# Substitutions in an antibody Fv directed at an ArsR family regulator

The target was an ArsR family transcriptional regulator from Peptococcus: MDKGQPAAGKGWDHLPGDQDLAALTTLFKVLGDPTRVRILWTLAQGQCCVVHIAEALGMSQSAISHQLRVLKGARLVKSTRDGRNRVYALDDDHVAQIFRQGLAHIMER

The starting binder was an antibody Fv: VH: QVQLVQSGAEVKKPGASVKVSCKASGYTFTDYSISWVRQAPGQGLEWMGVIPGNLGPNYAQKLQGRVTMTTDTSTSTAYMELRSLRSDDTAVYYCARGGVYGLDVWGQGTTVTVSS VL: DIQMTQSPSSLSASVGDRVTITCRASEDIENYLSWYQQKPGKAPKLLIYAADSLETGVPSRFSGSGSGTDFTLTISSLQPEDFATYYCQQYEDLRTFGQGTKLEIK

Here is the predicted structure of the unmutated complex.
Amino acid sequence: MDKGQPAAGKGWDHLPGDQDLAALTTLFKVLGDPTRVRILWTLAQGQCCVVHIAEALGMSQSAISHQLRVLKGARLVKSTRDGRNRVYALDDDHVAQIFRQGLAHIMER
Amino acid sequence: QVQLVQSGAEVKKPGASVKVSCKASGYTFTDYSISWVRQAPGQGLEWMGVIPGNLGPNYAQKLQGRVTMTTDTSTSTAYMELRSLRSDDTAVYYCARGGVYGLDVWGQGTTVTVSS
Amino acid sequence: DIQMTQSPSSLSASVGDRVTITCRASEDIENYLSWYQQKPGKAPKLLIYAADSLETGVPSRFSGSGSGTDFTLTISSLQPEDFATYYCQQYEDLRTFGQGTKLEIK
């Protein structure tokens, strides 16, 4: 039987504490939705307001607004006011890196 | 001054294609979407589709498969191409920029006439 | 697709009249509704967005009201320059124009 259980990568020496483990689990649950992934992909191209995200995805503004509240609550996106509108971006570069790694993995076929 | 200037009138035969340009000036092009709207003679406004900033377009269902909307951000220009033209595609074609709330700046319109 | 139905299709009114145009959406669009004015041979002009918010430079005699499915554009005291066709547009899910209301001034 192969003991090829996940070898620790860099920084994998210890299991995160209970709070951090719960936060990480929540992050993956939020990412496990096709609509939220499409929104995050859109924001990976640059910051964007609700109307432009809705236009790009062919979805309603109310649906996009709802999803952005979920994403903001999970700290996957952040918002700032820019004149007459609220503009959303990925919360930080780590969010973008999660996408790049996920895409790289699935494209390895 | 915020402005959208469209290419000139076109006369086409059925089955041909037309590509209308819309040059934007006076604002950061990628901060706004461009919608295309047409109006047949004596008729109302028909929304055709949108291209939001640097993102991909979405089209009215009726036109899906016949229309392509693109941008060139280096020249701040939007394009709309309508293929397989029919006589009922005769219309004035407008570009309009879209912000958060509405289509607040419109081009002057481009008349496209499709006739035998 | 969200359908937008305007009423009436046309109307005639005199300078100074209060004019009301209605627009009905086939499903709930919250307040994602805008109104446009179009004069013959000209591009449309944005009047009102978010159902009731006046665009910059639009005279205060124009007002909008409504939410959900039923919306109203009101001109409180009609002026000669208000002769035009008026369109509502939903922007909750992409964009759909109403069929237009032609306002003729006697």
């Amino acid at each position: 039987m192969d003991k090829g259980q996940p070898a620790a990568g860099k920084g994998w020496d210890h299991l995160p504490g209970d709070q951090d483990l719960a936060a990480l689990t929540t992050l993956f649950k939020v990412l496990g939705d096709p609509t939220r992934v499409r929104i995050l992909w859109t924001l990976a191209q640059g910051q964007c307001c609700v109307v432009h995200i809705a236009e790009a995805l062919g979805m309603s503004q109310s649906a996009i607004s709802h999803q952005l509240r979920v994403l903001k609550g999970a700290r996957l996106v952040k918002s700032t006011r820019d004149g007459r509108n609220r503009v959303y971006a990925l919360d930080d570069d780590h969010v973008a890196q999660i996408f790049r790694q996920g895409l790289a993995h699935i494209m390895e076929r | 001054q915020v402005q959208l200037v469209q290419s000139g009138a076109e006369v086409k035969k059925p089955g041909a294609s037309v590509k209308v340009s819309c040059k934007a000036s006076g604002y950061t092009f990628t901060d706004y979407s461009i919608s295309w709207v047409r109006q047949a003679p004596g008729q109302g406004l028909e929304w055709m589709g949108v291209i939001p900033g640097n993102l991909g377009p979405n089209y009215a269902q009726k036109l899906q498969g016949r229309v392509t909307m693109t941008t060139d951000t280096s020249t701040s220009t939007a394009y709309m191409e309508l293929r397989s033209l029919r006589s009922d595609d005769t219309a004035v074609y407008y570009c309009a920029r879209g912000g958060v709330y509405g289509l607040d700046v419109w081009g002057q319109g481009t008349t496209v006439t499709v006739s035998s | 697709d969200i359908q937008m139905t305007q009423s009436p299709s046309s109307l005639s009114a005199s300078v100074g009249d209060r004019v009301t145009i209605t627009c009905r959406a086939s499903e709930d669009i919250e307040n994602y509704l805008s109104w446009y004015q179009q004069k013959p041979g000209k591009a449309p002009k944005l009047l009102i967005y978010a159902a009731d918010s006046l665009e910059t430079g639009v005279p205060s005699r124009f007002s909008g009201s409504g939410s959900g499915t039923d919306f109203t554009l009101t001109i409180s005291s009609l002026q000669p320059e208000d002769f035009a066709t008026y369109y509502c547009q939903q922007y909750e899910d992409l964009r759909t124009f109403g069929q237009g209301t032609k306002l003729e001034i006697k």

The site centred on the target's helical residues H52, E55 and A56, with S60, Q61 and S62 just beyond them, plus R84 in a loop and N85 in a strand. VH covered the first group, mainly through CDR-H2, and reached R84 and N85 with CDR-H3. VL held S60 to S62, mainly through CDR-L3.

Binder residues are marked VH or VL, and numbering is sequential along each chain. All structures and outcomes here were computed with a structural model and, though plausible, remain untested.

## VL Y32W

The first variant changed Y to W at position 32 of VL, where the CDR-L1 tyrosine lay against target Q61. It ranked lower than the starting design. No reliable bound arrangement emerged, so poor accommodation of the larger ring in this background was only a guess.

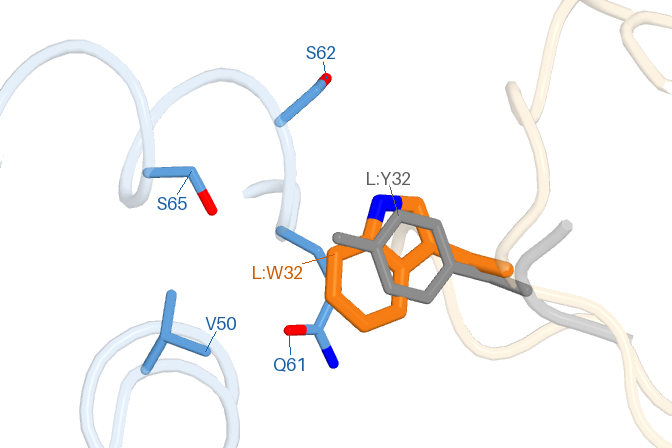
VL Y32W near target V50, Q61, S62 and S65, with the old side chain gray, the new one orange and target residues blue. In every panel, a dashed line is a polar contact in that particular model; only those that persist from model to model count as bonds in the text.

## VH G99D

In CDR-H3, G to D at position 99 of VH put a carboxylate where glycine had only grazed target V51 and H52. The substitution was predicted to be deleterious. The complex was too uncertain to show what the aspartate did.

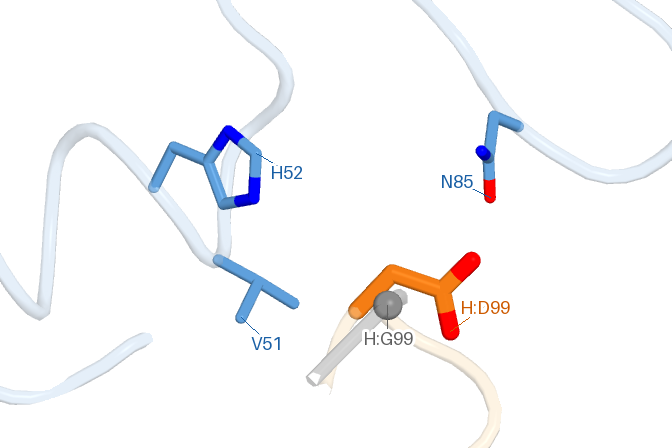
VH G99D beside target V51, H52 and N85.

## VH L55M, VH G56D and VL Y91R

This variant combined L to M at position 55 and G to D at position 56 of VH with Y to R at position 91 of VL. The leucine had rested on target T42 and A56, the glycine had brushed A56, and the tyrosine's backbone had hydrogen-bonded to Q61. The combination came out behind in the prediction. It had no dependable placement, and the blame could not be divided among the substitutions.

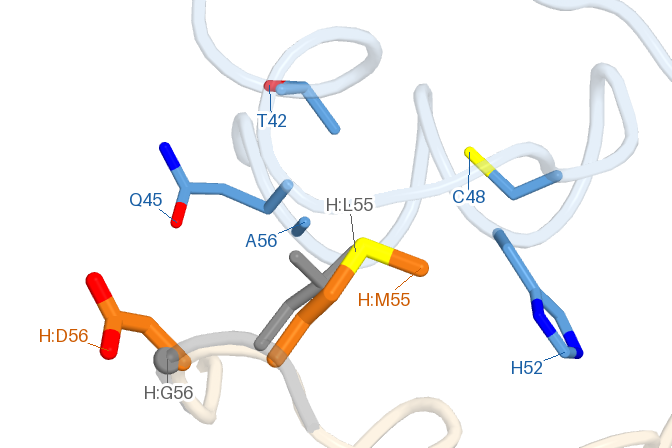
VH L55M and G56D with target T42, Q45, C48, H52 and A56.

## VH L55V

On its own, L to V at position 55 of VH shortened the side chain that met target T42 and A56. The modelled interface deteriorated. Valine may have lacked the necessary reach, although its contacts could not be assigned.

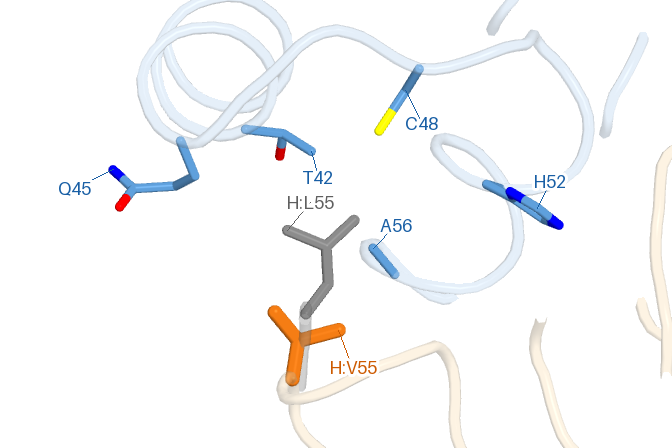
VH L55V with target T42, Q45, C48, H52 and A56.

## VH S33R, G56R and Y101D

Three VH substitutions came together: S to R at position 33, G to R at position 56 and Y to D at position 101. The serine had hydrogen-bonded to target E55, the glycine had lightly contacted A56, and the tyrosine had leaned on R84. The variant was predicted to bind more weakly. On paper it offered complementary charges to E55 and R84, but no well-defined complex supported either pairing.

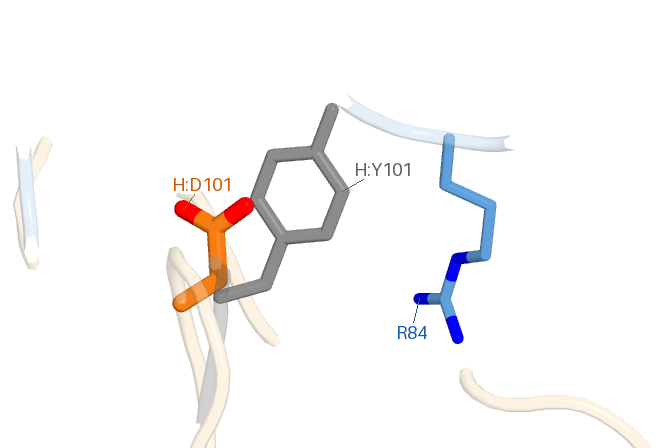
VH Y101D near target R84, with the variant laid onto the earlier design's pose.

## VH S33W

S to W at position 33 of VH replaced the small CDR-H1 hydrogen-bonding partner of target E55 with a bulky ring. This ranked lower, leaving the start as the best design so far. The model could not settle on a binding mode, but crowding and loss of the hydroxyl were plausible causes, both consistent with the earlier arginine variant.

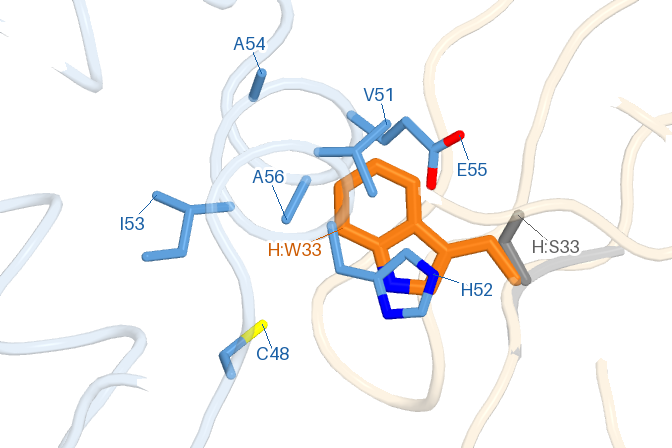
VH S33W near target C48 and V51 to A56, with the variant laid onto the earlier design's pose.

## VL D93S

In CDR-L3, D to S at position 93 of VL removed a negative charge that sat against target S60. The modelled interface improved, and this became the best design so far. Serine kept the S60 contact, while VL Y49 lost its hydrogen bond to target R84. The contacts did not explain the gain, though a small neutral group may have been easier than a carboxylate to shield from water.

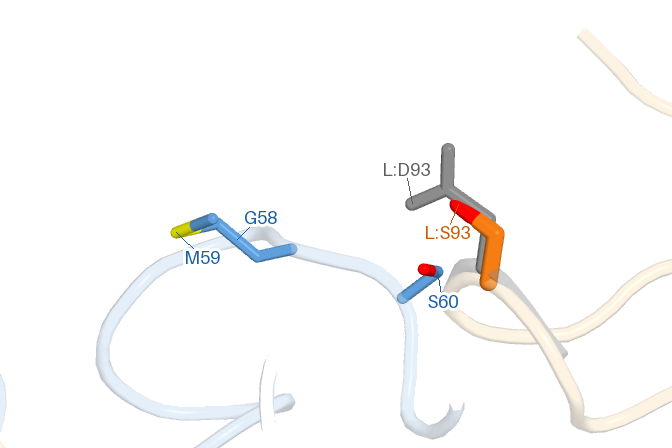
VL D93S beside target G58, M59 and S60.

## VH G99D with VL S93 in place

G to D at position 99 of VH was repeated in the new background, where the glycine still skimmed target V51 and H52. It came out behind the best design so far in the prediction. The aspartate formed a salt bridge with target R84, and VH V100 picked up contact with V51. Perhaps the cost of desolvating the charge, or of losing glycine's backbone freedom, outweighed these additions.

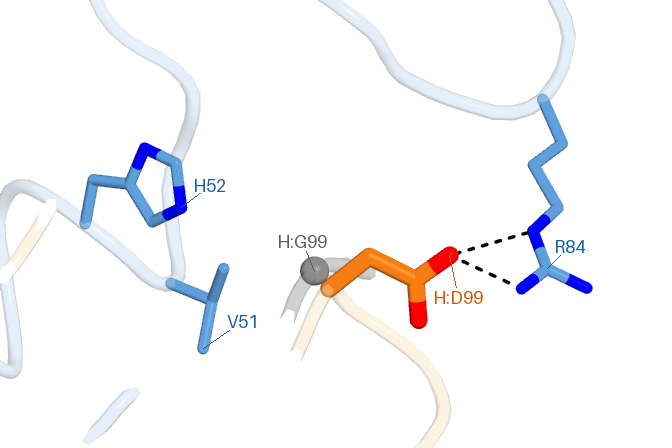
VH G99D with target V51, H52 and R84.

## VL E92D

E to D at position 92 of VL kept the charge and removed one methylene. The glutamate had contacted target S60, shared a backbone hydrogen bond with Q61, and hydrogen-bonded to both the backbone and side chain of S62. The variant ranked far lower. It could not be placed reliably, and a likely explanation was that the shorter side chain could not reach S62 while the backbone stayed paired with Q61.

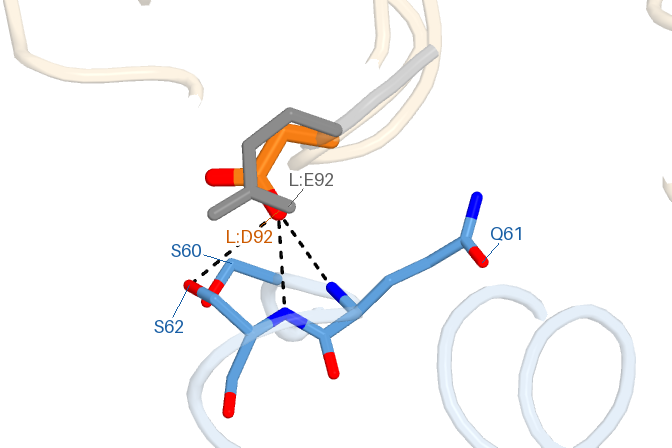
VL E92D alongside target S60, Q61 and S62.

## VH L55I

L to I at position 55 of VH moved the branch point of the side chain resting on target T42 and A56. The substitution was predicted to be deleterious. Isoleucine retained A56 but not T42. Together with the valine result, this suggested that branching next to the backbone suited the position poorly.

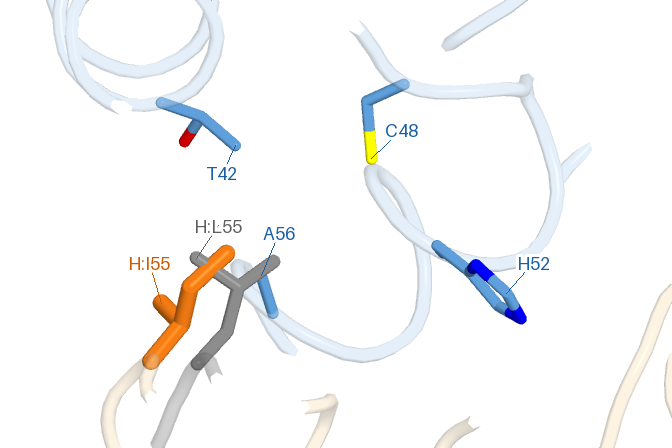
VH L55I with target T42, C48, H52 and A56.

## VH P52F, VH G99D and VL Y32W

Here P to F at position 52 and G to D at position 99 of VH accompanied Y to W at position 32 of VL. The proline had lain across target H52, E55 and A56, the glycine had grazed V51 and H52, and the tyrosine had met Q61. The variant was predicted to bind more tightly, and all three substitutions were carried forward.

The phenylalanine settled against target C48 and H52. The tryptophan kept the Q61 contact, and the aspartate only brushed V51 and H52. VH N58 gained contact with target G58, while VH S33 lost a backbone hydrogen bond to H52. Since the other two substitutions had each ranked lower alone, the phenyl ring was the likeliest contributor, but this variant did not isolate it.

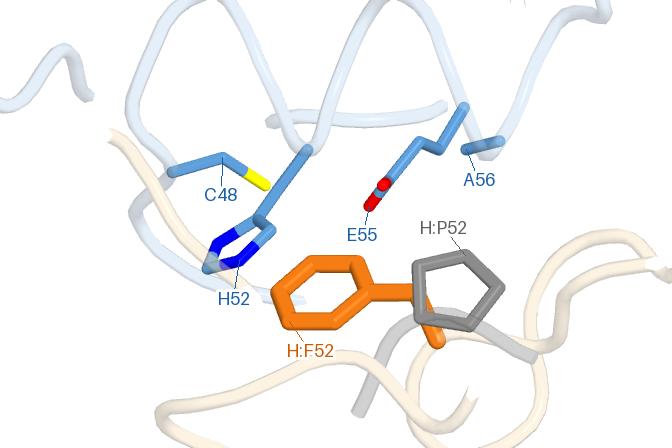
VH P52F with target C48, H52, E55 and A56.

## VH V50H

V to H at position 50 of VH introduced a larger, polar ring where valine had touched target E55. The modelled interface deteriorated sharply. Histidine still contacted E55, but the salt bridge from VL R95 to that glutamate disappeared, and VH N58 lost both its hydrogen bond to the target A56 backbone and its contact with G58.

New contacts linked VH D31, V100 and Y101 to target H52, C49 and R84, respectively. They apparently could not make up for the disturbance around E55.

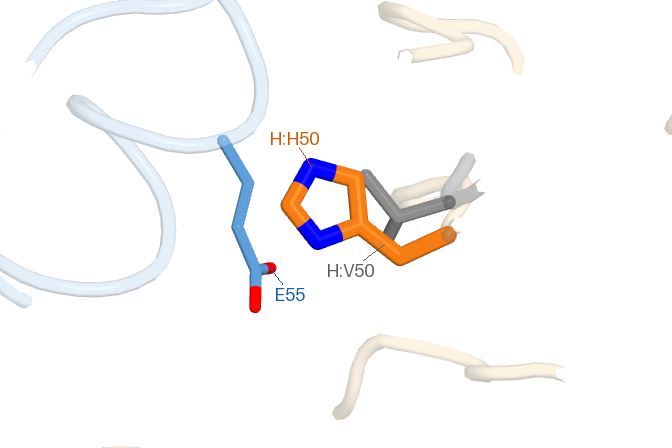
VH V50H next to target E55.

## VH F52P

F to P at position 52 of VH took the ring away from target C48 and H52 and restored the original residue, leaving VH D99 and VL W32 in place. The reversion came out far behind in the prediction.

Proline resumed its contacts with target H52, E55 and A56. VH S33 and Y101 gained hydrogen bonds and VH L55 reached target T42, while VH N58 lost target G58. This comparison isolated phenylalanine as important in this background, probably because its broad face against C48 and H52 was worth more than those scattered contacts.

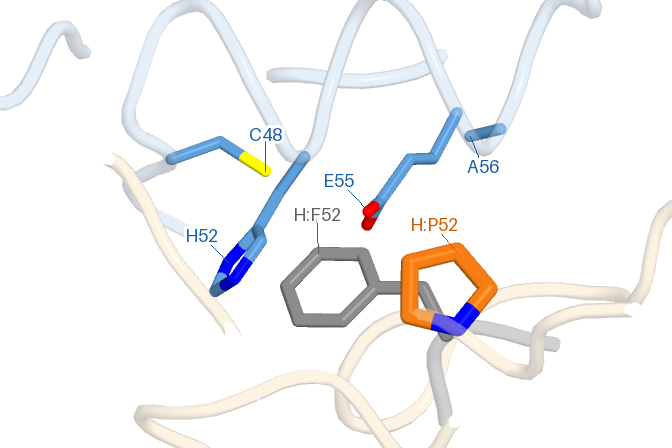
VH F52P with target C48, H52, E55 and A56.

## VL Y49D

Y to D at position 49 of VL altered a framework residue that had no persistent target contact in the best design so far. The variant ranked lower. Its aspartate made a salt bridge with target R84, and VH V100 gained contact with C49. As at VH position 99, pairing an acid with R84 did not pay, possibly because the ion pair recovered too little of its desolvation cost.

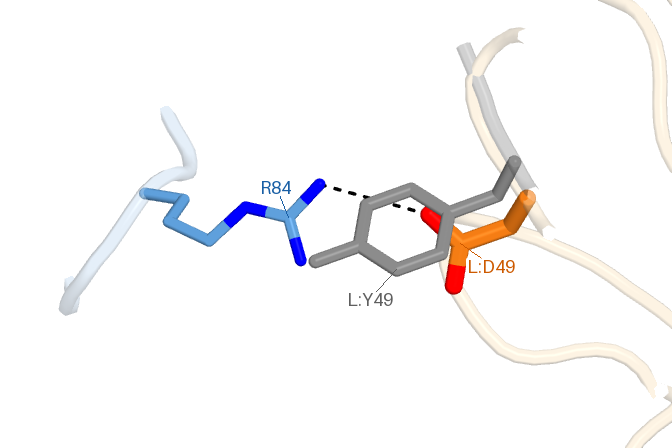
VL Y49D near target R84.

## VH Y101R

Y to R at position 101 of VH placed a positive charge where tyrosine had made only glancing contact with target R84. The substitution was predicted to be beneficial and joined the best design so far. The arginine had no lasting contact with the target, so direct interactions did not explain the result. An indirect effect on CDR-H3 or its neighbours was possible.

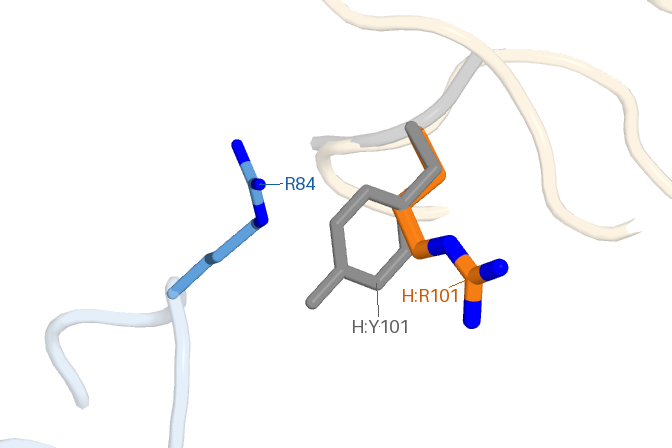
VH Y101R near target R84.

## VH F52S, VH N58Q and VL W32N

This variant made F to S at position 52 and N to Q at position 58 of VH, with W to N at position 32 of VL. The phenylalanine had covered target C48 and H52, and the tryptophan Q61. The asparagine had hydrogen-bonded to the backbone of E55 and A56 and touched G58.

The variant was predicted to bind much more weakly, and no credible complex emerged. Losing phenylalanine fitted the earlier reversion, but the longer amide or the missing indole could also have contributed.

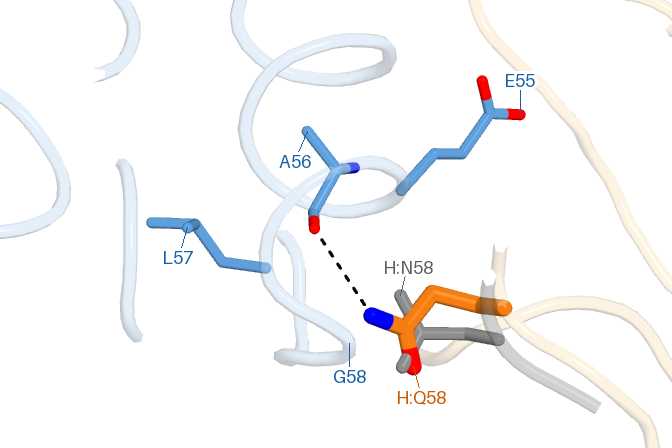
VH N58Q alongside target E55, A56, L57 and G58.

## VH D31Q, VH L55T and VL Y49D

D to Q at position 31 and L to T at position 55 of VH were combined with Y to D at position 49 of VL. The VH aspartate had grazed target H52 and the leucine had rested on A56. The tyrosine by then lay against R84 and hydrogen-bonded to it. The combination ranked lower and was dropped.

Glutamine stayed marginal to H52, threonine hydrogen-bonded to the A56 backbone, and the new aspartate scarcely reached R84. VH V100 also gained contact with target V51. Both the β-branched residue and the loss of the tyrosine echoed earlier setbacks, though their shares could not be separated.

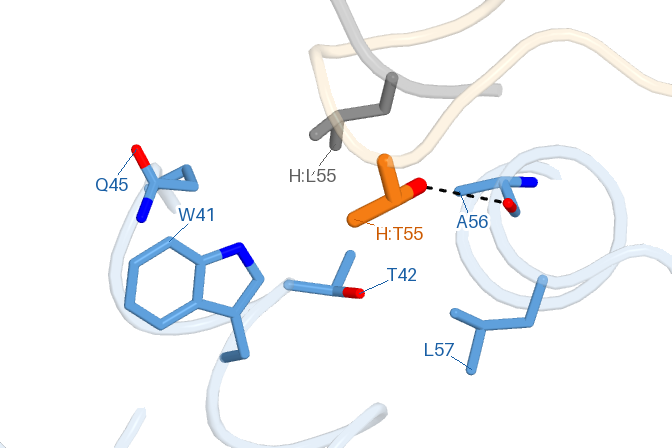
VH L55T with target W41, T42, Q45, A56 and L57.

## The resulting design

The best design overall carried VH P52F, G99D and Y101R with VL Y32W and D93S: VH: QVQLVQSGAEVKKPGASVKVSCKASGYTFTDYSISWVRQAPGQGLEWMGVIFGNLGPNYAQKLQGRVTMTTDTSTSTAYMELRSLRSDDTAVYYCARGDVRGLDVWGQGTTVTVSS VL: DIQMTQSPSSLSASVGDRVTITCRASEDIENWLSWYQQKPGKAPKLLIYAADSLETGVPSRFSGSGSGTDFTLTISSLQPEDFATYYCQQYESLRTFGQGTKLEIK

It ranked far higher than the start, and its predicted interface was of moderate confidence.

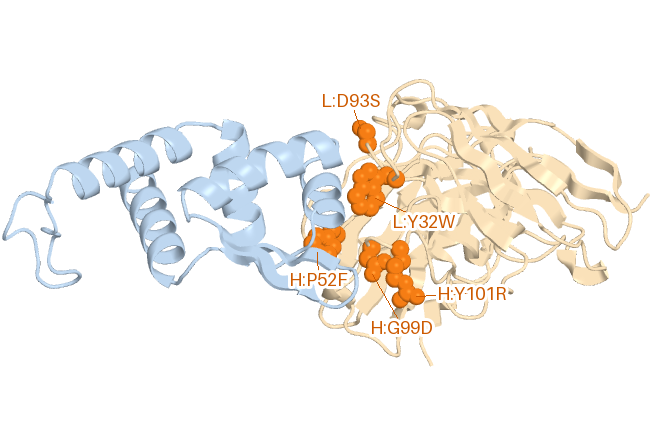
The whole final complex, with the target pale blue, the binder pale orange and side chains that differ from the start as orange spheres.

## What this target wanted from a binder

The predictions favored phenylalanine at VH 52 against target C48 and H52, and leucine at VH 55 against A56. Around target E55, they favored keeping small residues, VH S33 and V50, along with the VL R95 salt bridge and the hydrogen bonds from VH N58 to the target backbone. Along target S60 to S62, they favored the full reach of glutamate at VL 92 and a small neutral serine at VL 93. Near target R84, tyrosine was preferred to aspartate at VL 49, and arginine to tyrosine at VH 101, the latter for unclear reasons. VH D99 and VL W32 were carried along without evidence that either helped.

The predictions argued against bulk beside E55, β-branching at VH 55, shortening VL E92, and adding acids simply to pair with R84. Several variants gained hydrogen bonds or salt bridges and still ranked lower, so preserving the fit around H52, E55 and S62 appeared to matter more than adding polar contacts.